Scientist: Our target is a DUF6477 family protein from Planktomarina, possibly one domain of it, and the binder is a nanobody.

Target: MRHIELRLNTLKRPKLMLEAARNGLASYDPSRHLPGLLGGSLHRSKTGQLDCLLDIEETYNRLRKEKRAEYSPARHIRYLIAILAEYSSLKKT

Starting nanobody: QVQLVESGGGSVQAGGSLRLSCAASGYTLSNSVVAWFRQAPGKGDERVAVIDFSGGTTNYADSVKGRFTISQDNAKNTVYLQMNSLKPEDTALYYCASISVGDEAIILVNWGQGTQVTVSS

A model of the two together, with the target as the first chain:
């Protein structure tokens, strides 16, 4: 939990991108959307799933900053939506 | 200081109804997404309902669709979960969470402590 919280607190992305992810939360459905994002990591623990999502999102952020042709803003935002949704389901103690 | 506080939980027989409240203090829920989650023994957390305060968009888990209704009252800075036709499998600790993007592109997540709902046969 604290490890995931630290990773989220250090996540720096454009505000409009984070707002788009927030706005996508109401349409997010983990049973439909999470398998395509995690693939083989889907059967990991919630913390393991979040670490995997964060790793992939970091890759998309690097592609964005490097202006790589394979960068997809839509897929990047889908990973951010999933991260916000799955993190919010972990009640903080 | 900021808080989310749930209320309205309790014990009820199957077929009954409860209304949960999730009230924010110290900050406003405008421009937030608020979700209700539940934790049952031996099960992971399930997001049962979500509302986007800015657009009023709502969504529900298939397990509660048609029985639960999420709504908002901006003047009271509160989100409600109306739970009808309750079943024993709805027994859980229910909590709300708010998700916002603050200035400086900061993700802000706040959680309530939870309110217990127990549905007996």
């Amino acid at each position: 939990m604290r490890h995931i919280e630290l990773r989220l607190n250090t996540l720096k992305r454009p505000k409009l991108m984070l707002e788009a992810a927030r706005n996508g939360l109401a349409s997010y459905d983990p049973s439909r959307h999470l398998p395509g994002l995690l693939g083989g990591s889907l059967h990991r623990s919630k913390t393991g799933q979040l670490d995997c999502l964060l790793d992939i999102e970091e890759t998309y952020n690097r592609l964005r900053k490097e202006k790589r042709a394979e960068y997809s803003p839509a897929r990047h935002i889908r990973y951010l939506i999933a991260i916000l949704a799955e993190y919010s389901s972990l009640k903080k103690t | 200081q900021v808080q989310l506080v749930e209320s309205g939980g309790g014990s009820v027989q199957a077929g009954g109804s409860l209304r949960l409240s999730c009230a924010a203090s110290g900050y406003t829920l405008s421009n937030s997404v608020v979700a209700w989650f539940r934790q049952a023994p031996g099960k992971g957390d399930e997001r049962v309902a979500v509302i986007d305060f800015s657009g009023g968009t709502t969504n529900y888990a298939d397990s509660v669709k048609g029985r639960f209704t999420i709504s908002q009252d901006n003047a009271k800075n509160t989100v409600y979960l109306q739970m009808n036709s309750l079943k024993p499998e709805d027994t859980a600790l229910y909590y709300c969470a708010s998700i916002s993007v603050g200035d400086e592109a900061i993700i802000l997540v706040n959680w309530g402590q939870g309110t217990q709902v127990t549905v007996s046969s």

What is the site like?

Colleague: It is mostly helical, with leucines flanked by lysines and arginines. Every structure and binding change here is computed, not measured. Numbering runs sequentially along each chain and follows no antibody scheme.

Scientist: Is the first trial's mutation, Ala105Tyr in CDR3, a downgrade from the start?

Colleague: Yes, a predicted downgrade. Alanine rests against target Lys15, whereas tyrosine meets target Lys12 and makes a backbone hydrogen bond with Arg13. Binder Asp103 loses its salt bridge to Lys15, and binder Trp111 leaves target Lys91, which may outweigh the gains.

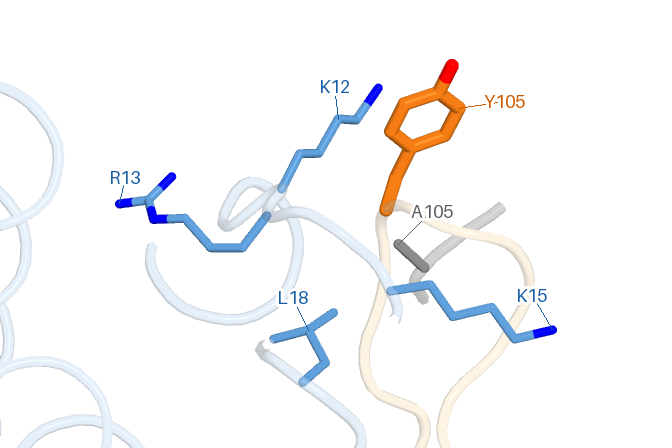
Ala105Tyr, old side chain gray and new orange, with target Lys12, Arg13, Lys15 and Leu18 in blue. The close-ups each come from a single predicted structure, whose polar contacts are dashed; the text goes by what most predictions agree on, which may be fewer bonds.

Scientist: How does Ile99Glu, also in CDR3, stack up?

Colleague: Far behind in predicted binding. Isoleucine sits against target Leu25 and Ser88, and the variant has no reliable pose. Burying a charge beside leucine is probably costly.

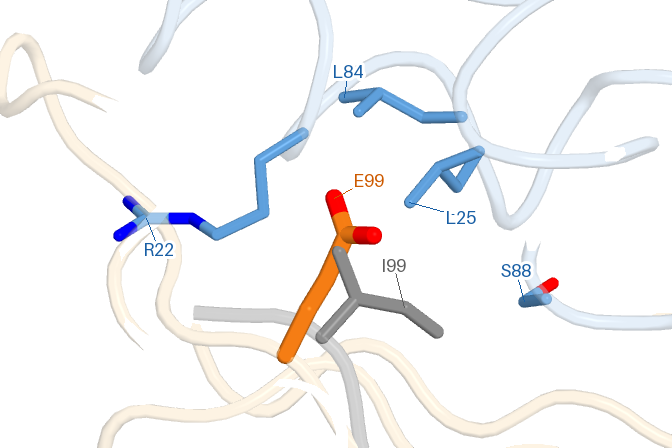
Ile99Glu laid onto the earlier pose, with target Arg22, Leu25, Leu84 and Ser88.

Scientist: Asn31Asp in CDR1: good idea or bad?

Colleague: Neither, as predicted binding holds steady. Both residues hydrogen-bond to target Arg22 through their backbone, which may explain the tolerance. Binder Ile106 gains contact with target Lys12, but the start remains the working design.

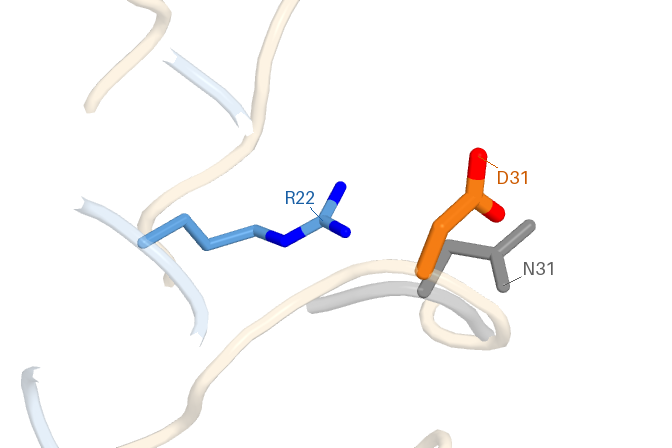
Asn31Asp beside target Arg22.

Scientist: Should Val101Arg in CDR3 count as a downgrade?

Colleague: Yes, a large one in the predictions. Valine nestles among target Lys15, Leu18, Glu19 and Arg22. Arginine yields no dependable pose, perhaps because it is too long and brings positive charge near Lys15 and Arg22.

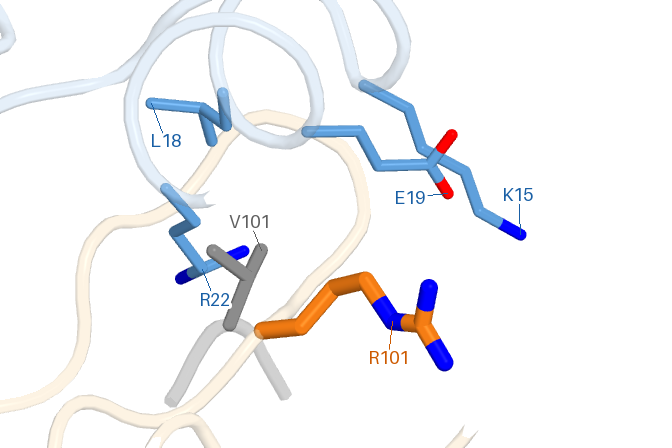
Val101Arg with target Lys15, Leu18, Glu19 and Arg22.

Scientist: How does the CDR3 pair Ala97His/Ala105Phe compare with the working design?

Colleague: Far behind, as modelled. Ala97 grazes target Ser88 and Ala105 lies against target Lys15. With both enlarged, the nanobody's placement is uncertain. Crowding is plausible, but either ring could be responsible.

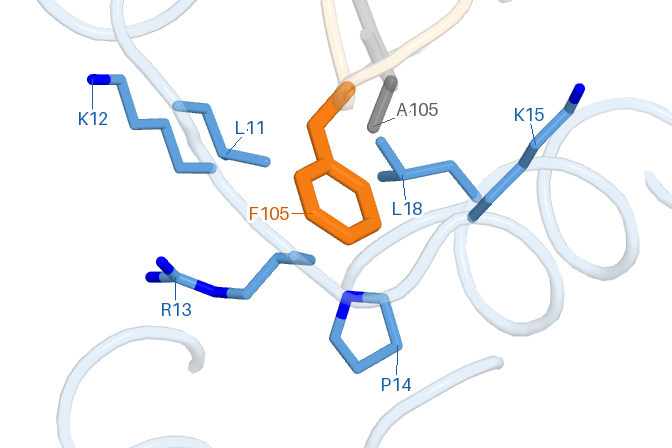
Ala105Phe with target Leu11 through Lys15, and Leu18.

Scientist: Is Asn31Glu/Val33Gln in CDR1 a good idea?

Colleague: A bad one; predicted binding drops sharply. Val33 covers target Arg22 and Leu25, and no convincing pose replaces that arrangement. Polar glutamine may suit the patch poorly, though the glutamate could also contribute.

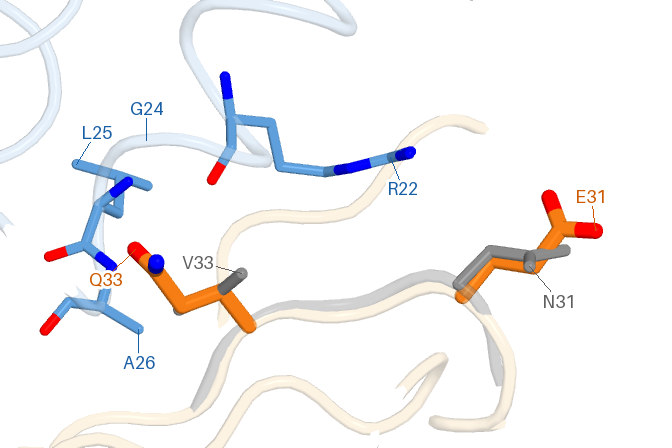
Asn31Glu/Val33Gln laid onto the earlier pose, with target Arg22, Leu25 and Ala26.

Scientist: Is Ala105Met a step down?

Colleague: Yes, it is predicted to be. Methionine gives up alanine's contact with target Lys15 and only brushes Leu11 and Leu18, apparently a poor exchange.

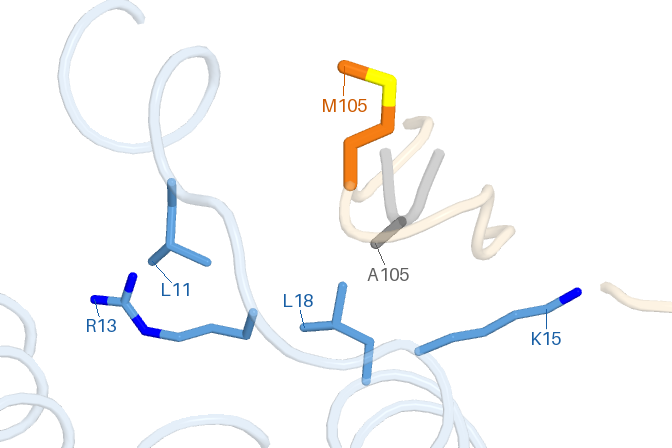
Ala105Met with target Leu11, Arg13, Lys15 and Leu18.

Scientist: Where does Ala105Val stand?

Colleague: Far behind on computed binding. Valine still touches target Lys15, but binder Asp103 loses its salt bridge to that lysine. Branching so near the backbone may distort the loop.

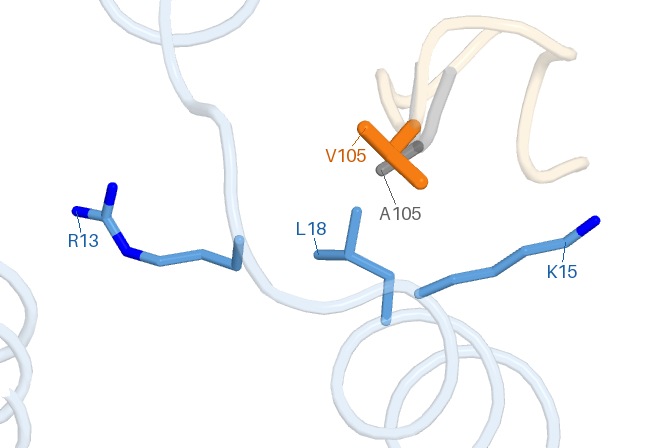
Ala105Val with target Arg13, Lys15 and Leu18.

Scientist: Val50Tyr/Ile107Tyr, in CDR2 and CDR3: good or bad for binding?

Colleague: Bad, with a steep predicted fall. Val50 meets target Ala26, while Ile107 lies on target Leu18 and Leu84. The variant cannot be placed reliably, suggesting that at least one spot lacks room for tyrosine.

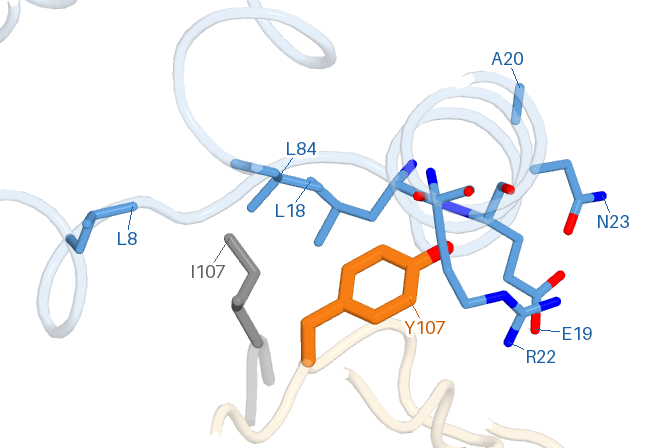
Ile107Tyr laid onto the earlier pose, with target residues including Leu18, Arg22 and Leu84.

Scientist: Would Ala97Val/Ile107Asp be a downgrade?

Colleague: Yes, a severe predicted downgrade, with no trustworthy pose. Aspartate would put a charge where isoleucine covers target Leu18 and Leu84. That seems the likelier cause, though the trial doesn't separate the mutations.

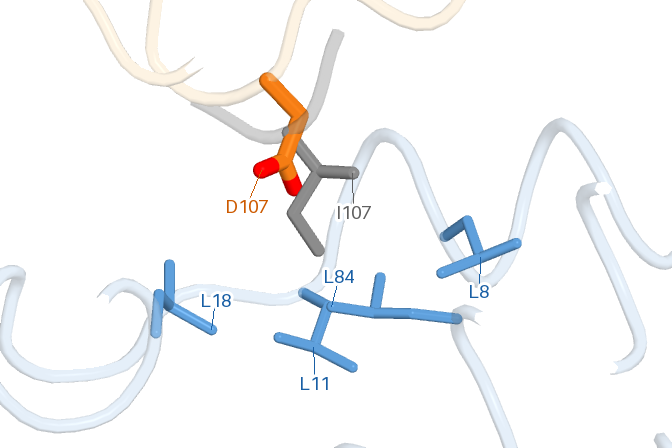
Ile107Asp laid onto the earlier pose, with target Leu8, Leu11, Leu18 and Leu84.

Scientist: How does Val50Arg/Val101Ile measure up?

Colleague: It is predicted to trail badly. The valines fit against target Ala26 and the helix around Leu18, respectively, and the variant's pose is unresolved. Even conservative isoleucine can't be cleared, since it arrives with arginine.

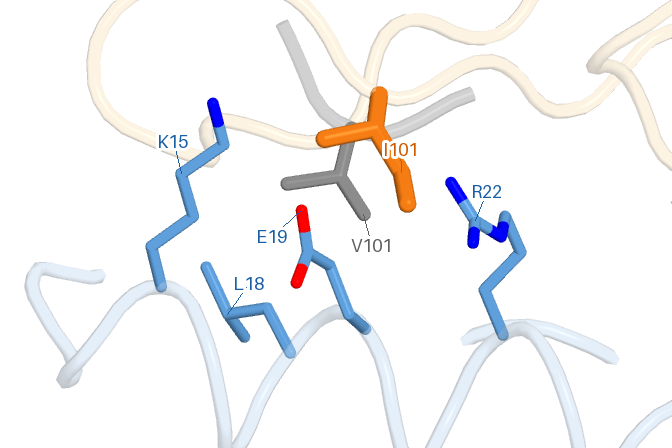
Val101Ile laid onto the earlier pose, with target Lys15, Leu18, Glu19 and Arg22.

Scientist: Thr57Lys/Ala105Arg: a good move?

Colleague: No, expected affinity plunges. In CDR2, lysine only skims target Ala26, where threonine sat closely. Arg105 trades target Lys15 for packing and a backbone hydrogen bond with Arg13. Adding positive charge near this basic surface may be the trouble.

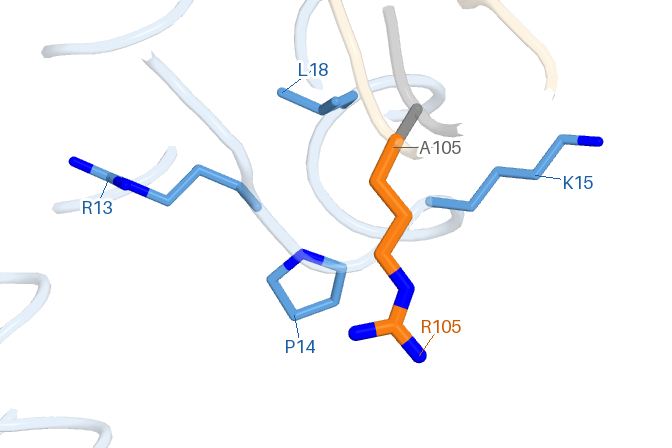
Ala105Arg with target Arg13, Pro14, Lys15 and Leu18.

Scientist: Should we consider Asp52Asn/Gly55Leu in CDR2 a downgrade?

Colleague: No, a predicted upgrade, and it becomes the working design. Asp52 hardly reaches target Asn23, and Gly55 has no steady partner. Now Asn52 hydrogen-bonds to Asn23 and Leu55 leans against it. Binder Arg47 gains a hydrogen bond to target Ala26's backbone, while binder Thr57 loses contact there. Engaging Asn23 probably helps, but neither mutation earns the credit alone.

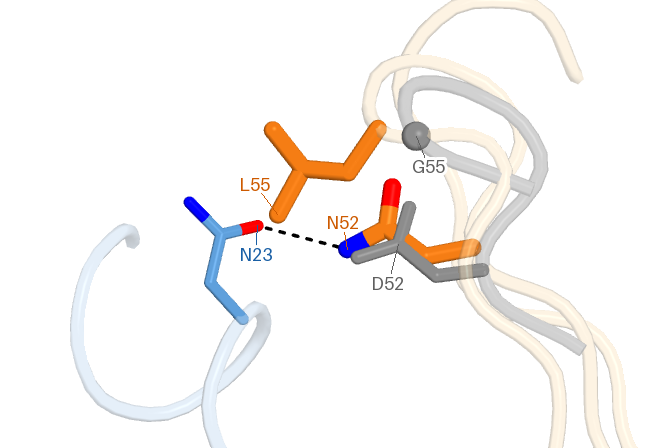
Asp52Asn/Gly55Leu beside target Asn23.

Scientist: How does Val33Tyr/Val101Met stack up against that?

Colleague: Far behind, by prediction. Tyr33 keeps target Leu25 and Met101 keeps target Leu18 and Glu19, but both lose Arg22. Binder Asp103's salt bridge goes too. Compact valines seem to fit this helix better.

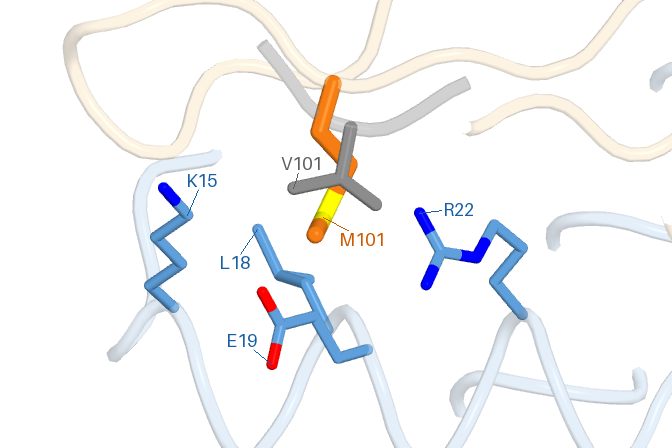
Val101Met with target Lys15, Leu18, Glu19 and Arg22.

Scientist: Val50Gly/Asn59Asp in CDR2: good idea or bad?

Colleague: Bad; modelled binding falls a long way. Val50's packing on target Ala26 and Asn59's hydrogen bond to its backbone both vanish, and the nanobody sits differently. Together they may anchor this edge.

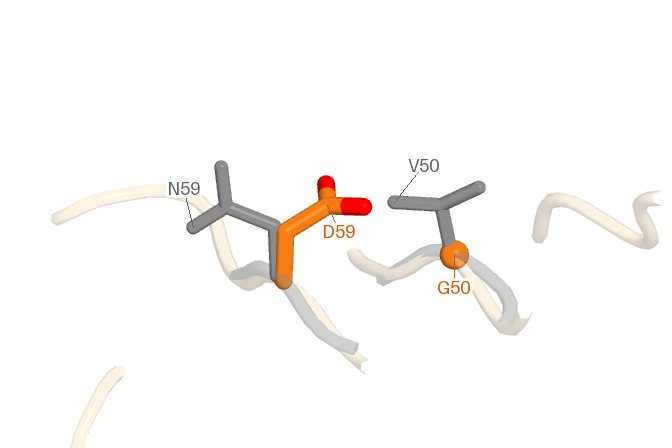
Val50Gly/Asn59Asp, with the old binder laid onto the new pose and no target residue near enough to draw.

Scientist: Is Ile106Asn in CDR3 a downgrade?

Colleague: No, it is a computed upgrade and joins the working design. Isoleucine has no steady contact, and asparagine merely grazes target Leu11, Lys12 and Leu18. However, binder Glu104 gains a salt bridge to target Lys12, and binder Ala105 swaps its Lys15 contact for a backbone hydrogen bond with target Arg13. The benefit may come from the loop settling differently.

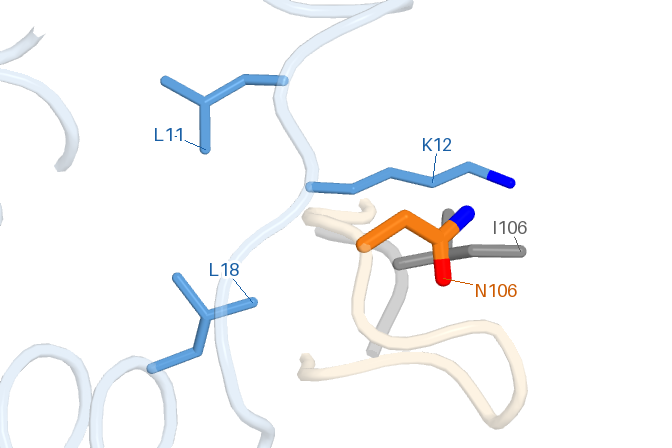
Ile106Asn with target Leu11, Lys12 and Leu18.

Scientist: How does Leu55Asn compare?

Colleague: Roughly level in predicted binding, so leucine stays. Asparagine loses the contact with target Asn23, which suggests that this packing contributes little.

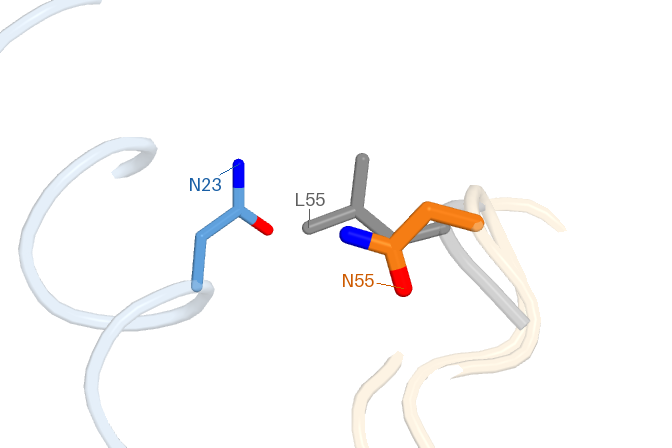
Leu55Asn with target Asn23.

Scientist: Is Asn52Leu/Gly102Leu good or bad for binding?

Colleague: Bad, with a large predicted loss. Leu52 cannot make the side-chain hydrogen bond to target Asn23 and, in an altered pose, just brushes target Arg62. In CDR3, Leu102 loses glycine's faint touch on target Lys15. The missing bond or a stiffer loop could be responsible.

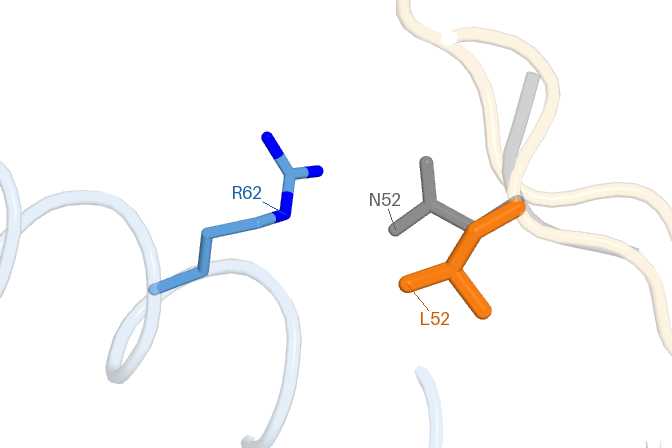
Asn52Leu near target Arg62, with the old binder laid onto the new pose.

Scientist: Does Glu104Thr/Ile107Leu in CDR3 amount to a downgrade?

Colleague: Yes, a large one, as modelled. Threonine replaces the salt bridge to target Lys12 with hydrogen bonding, while Leu107 still meets target Leu18 and Leu84. Target Lys91 exchanges binder Leu93 for Trp111. Losing the charge pair may matter, but so may leucine's different shape.

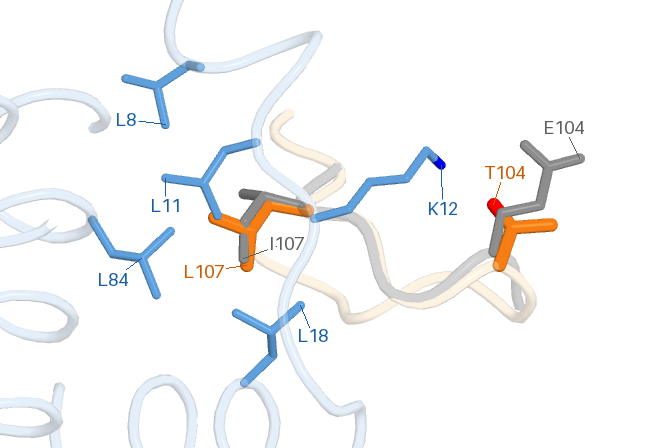
Glu104Thr/Ile107Leu with target Leu8, Leu11, Lys12, Leu18 and Leu84.

Scientist: Which design comes out best overall?

Colleague: The one carrying Asp52Asn/Gly55Leu/Ile106Asn. It is predicted to bind far better than the start, and its interface is modelled with confidence.

Final nanobody: QVQLVESGGGSVQAGGSLRLSCAASGYTLSNSVVAWFRQAPGKGDERVAVINFSLGTTNYADSVKGRFTISQDNAKNTVYLQMNSLKPEDTALYYCASISVGDEANILVNWGQGTQVTVSS

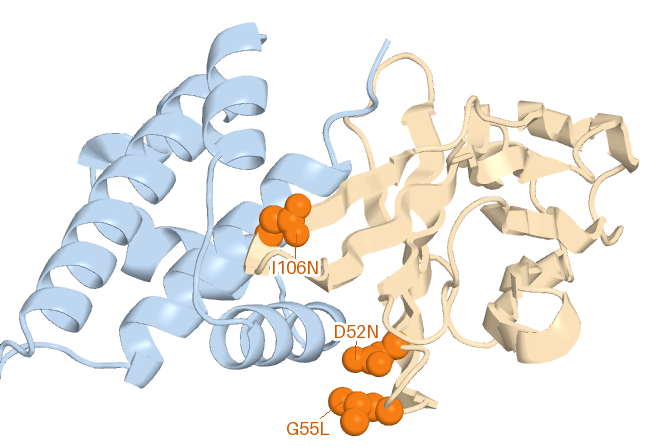
The final complex, target pale blue and binder pale orange, with side chains that differ from the start as orange spheres.

Scientist: So what does this target want from a binder?

Colleague: The predictions favor aliphatic side chains on its helices: binder Val33, Val50, Ile99, Val101 and Ile107 over target Leu18, Arg22, Leu25, Ala26 and Leu84. The framework's Phe37, Tyr95 and Trp111 cover the region around target Ser88, though no trial tests them.

Around that core, they favor polar partners: binder Asn52 for target Asn23, binder Arg47 and Asn59 for the backbone around target Ala26, and the binder's acidic Asp103 and Glu104 for target Lys15 and Lys12. That loop does best with small alanine at 105 and asparagine at 106, while binder positions 31 and 55 show some tolerance.

They argue against charge in the core and against enlarging Ala105. Extra bulk in the core also looks unfavorable, although much of that evidence comes from paired mutations.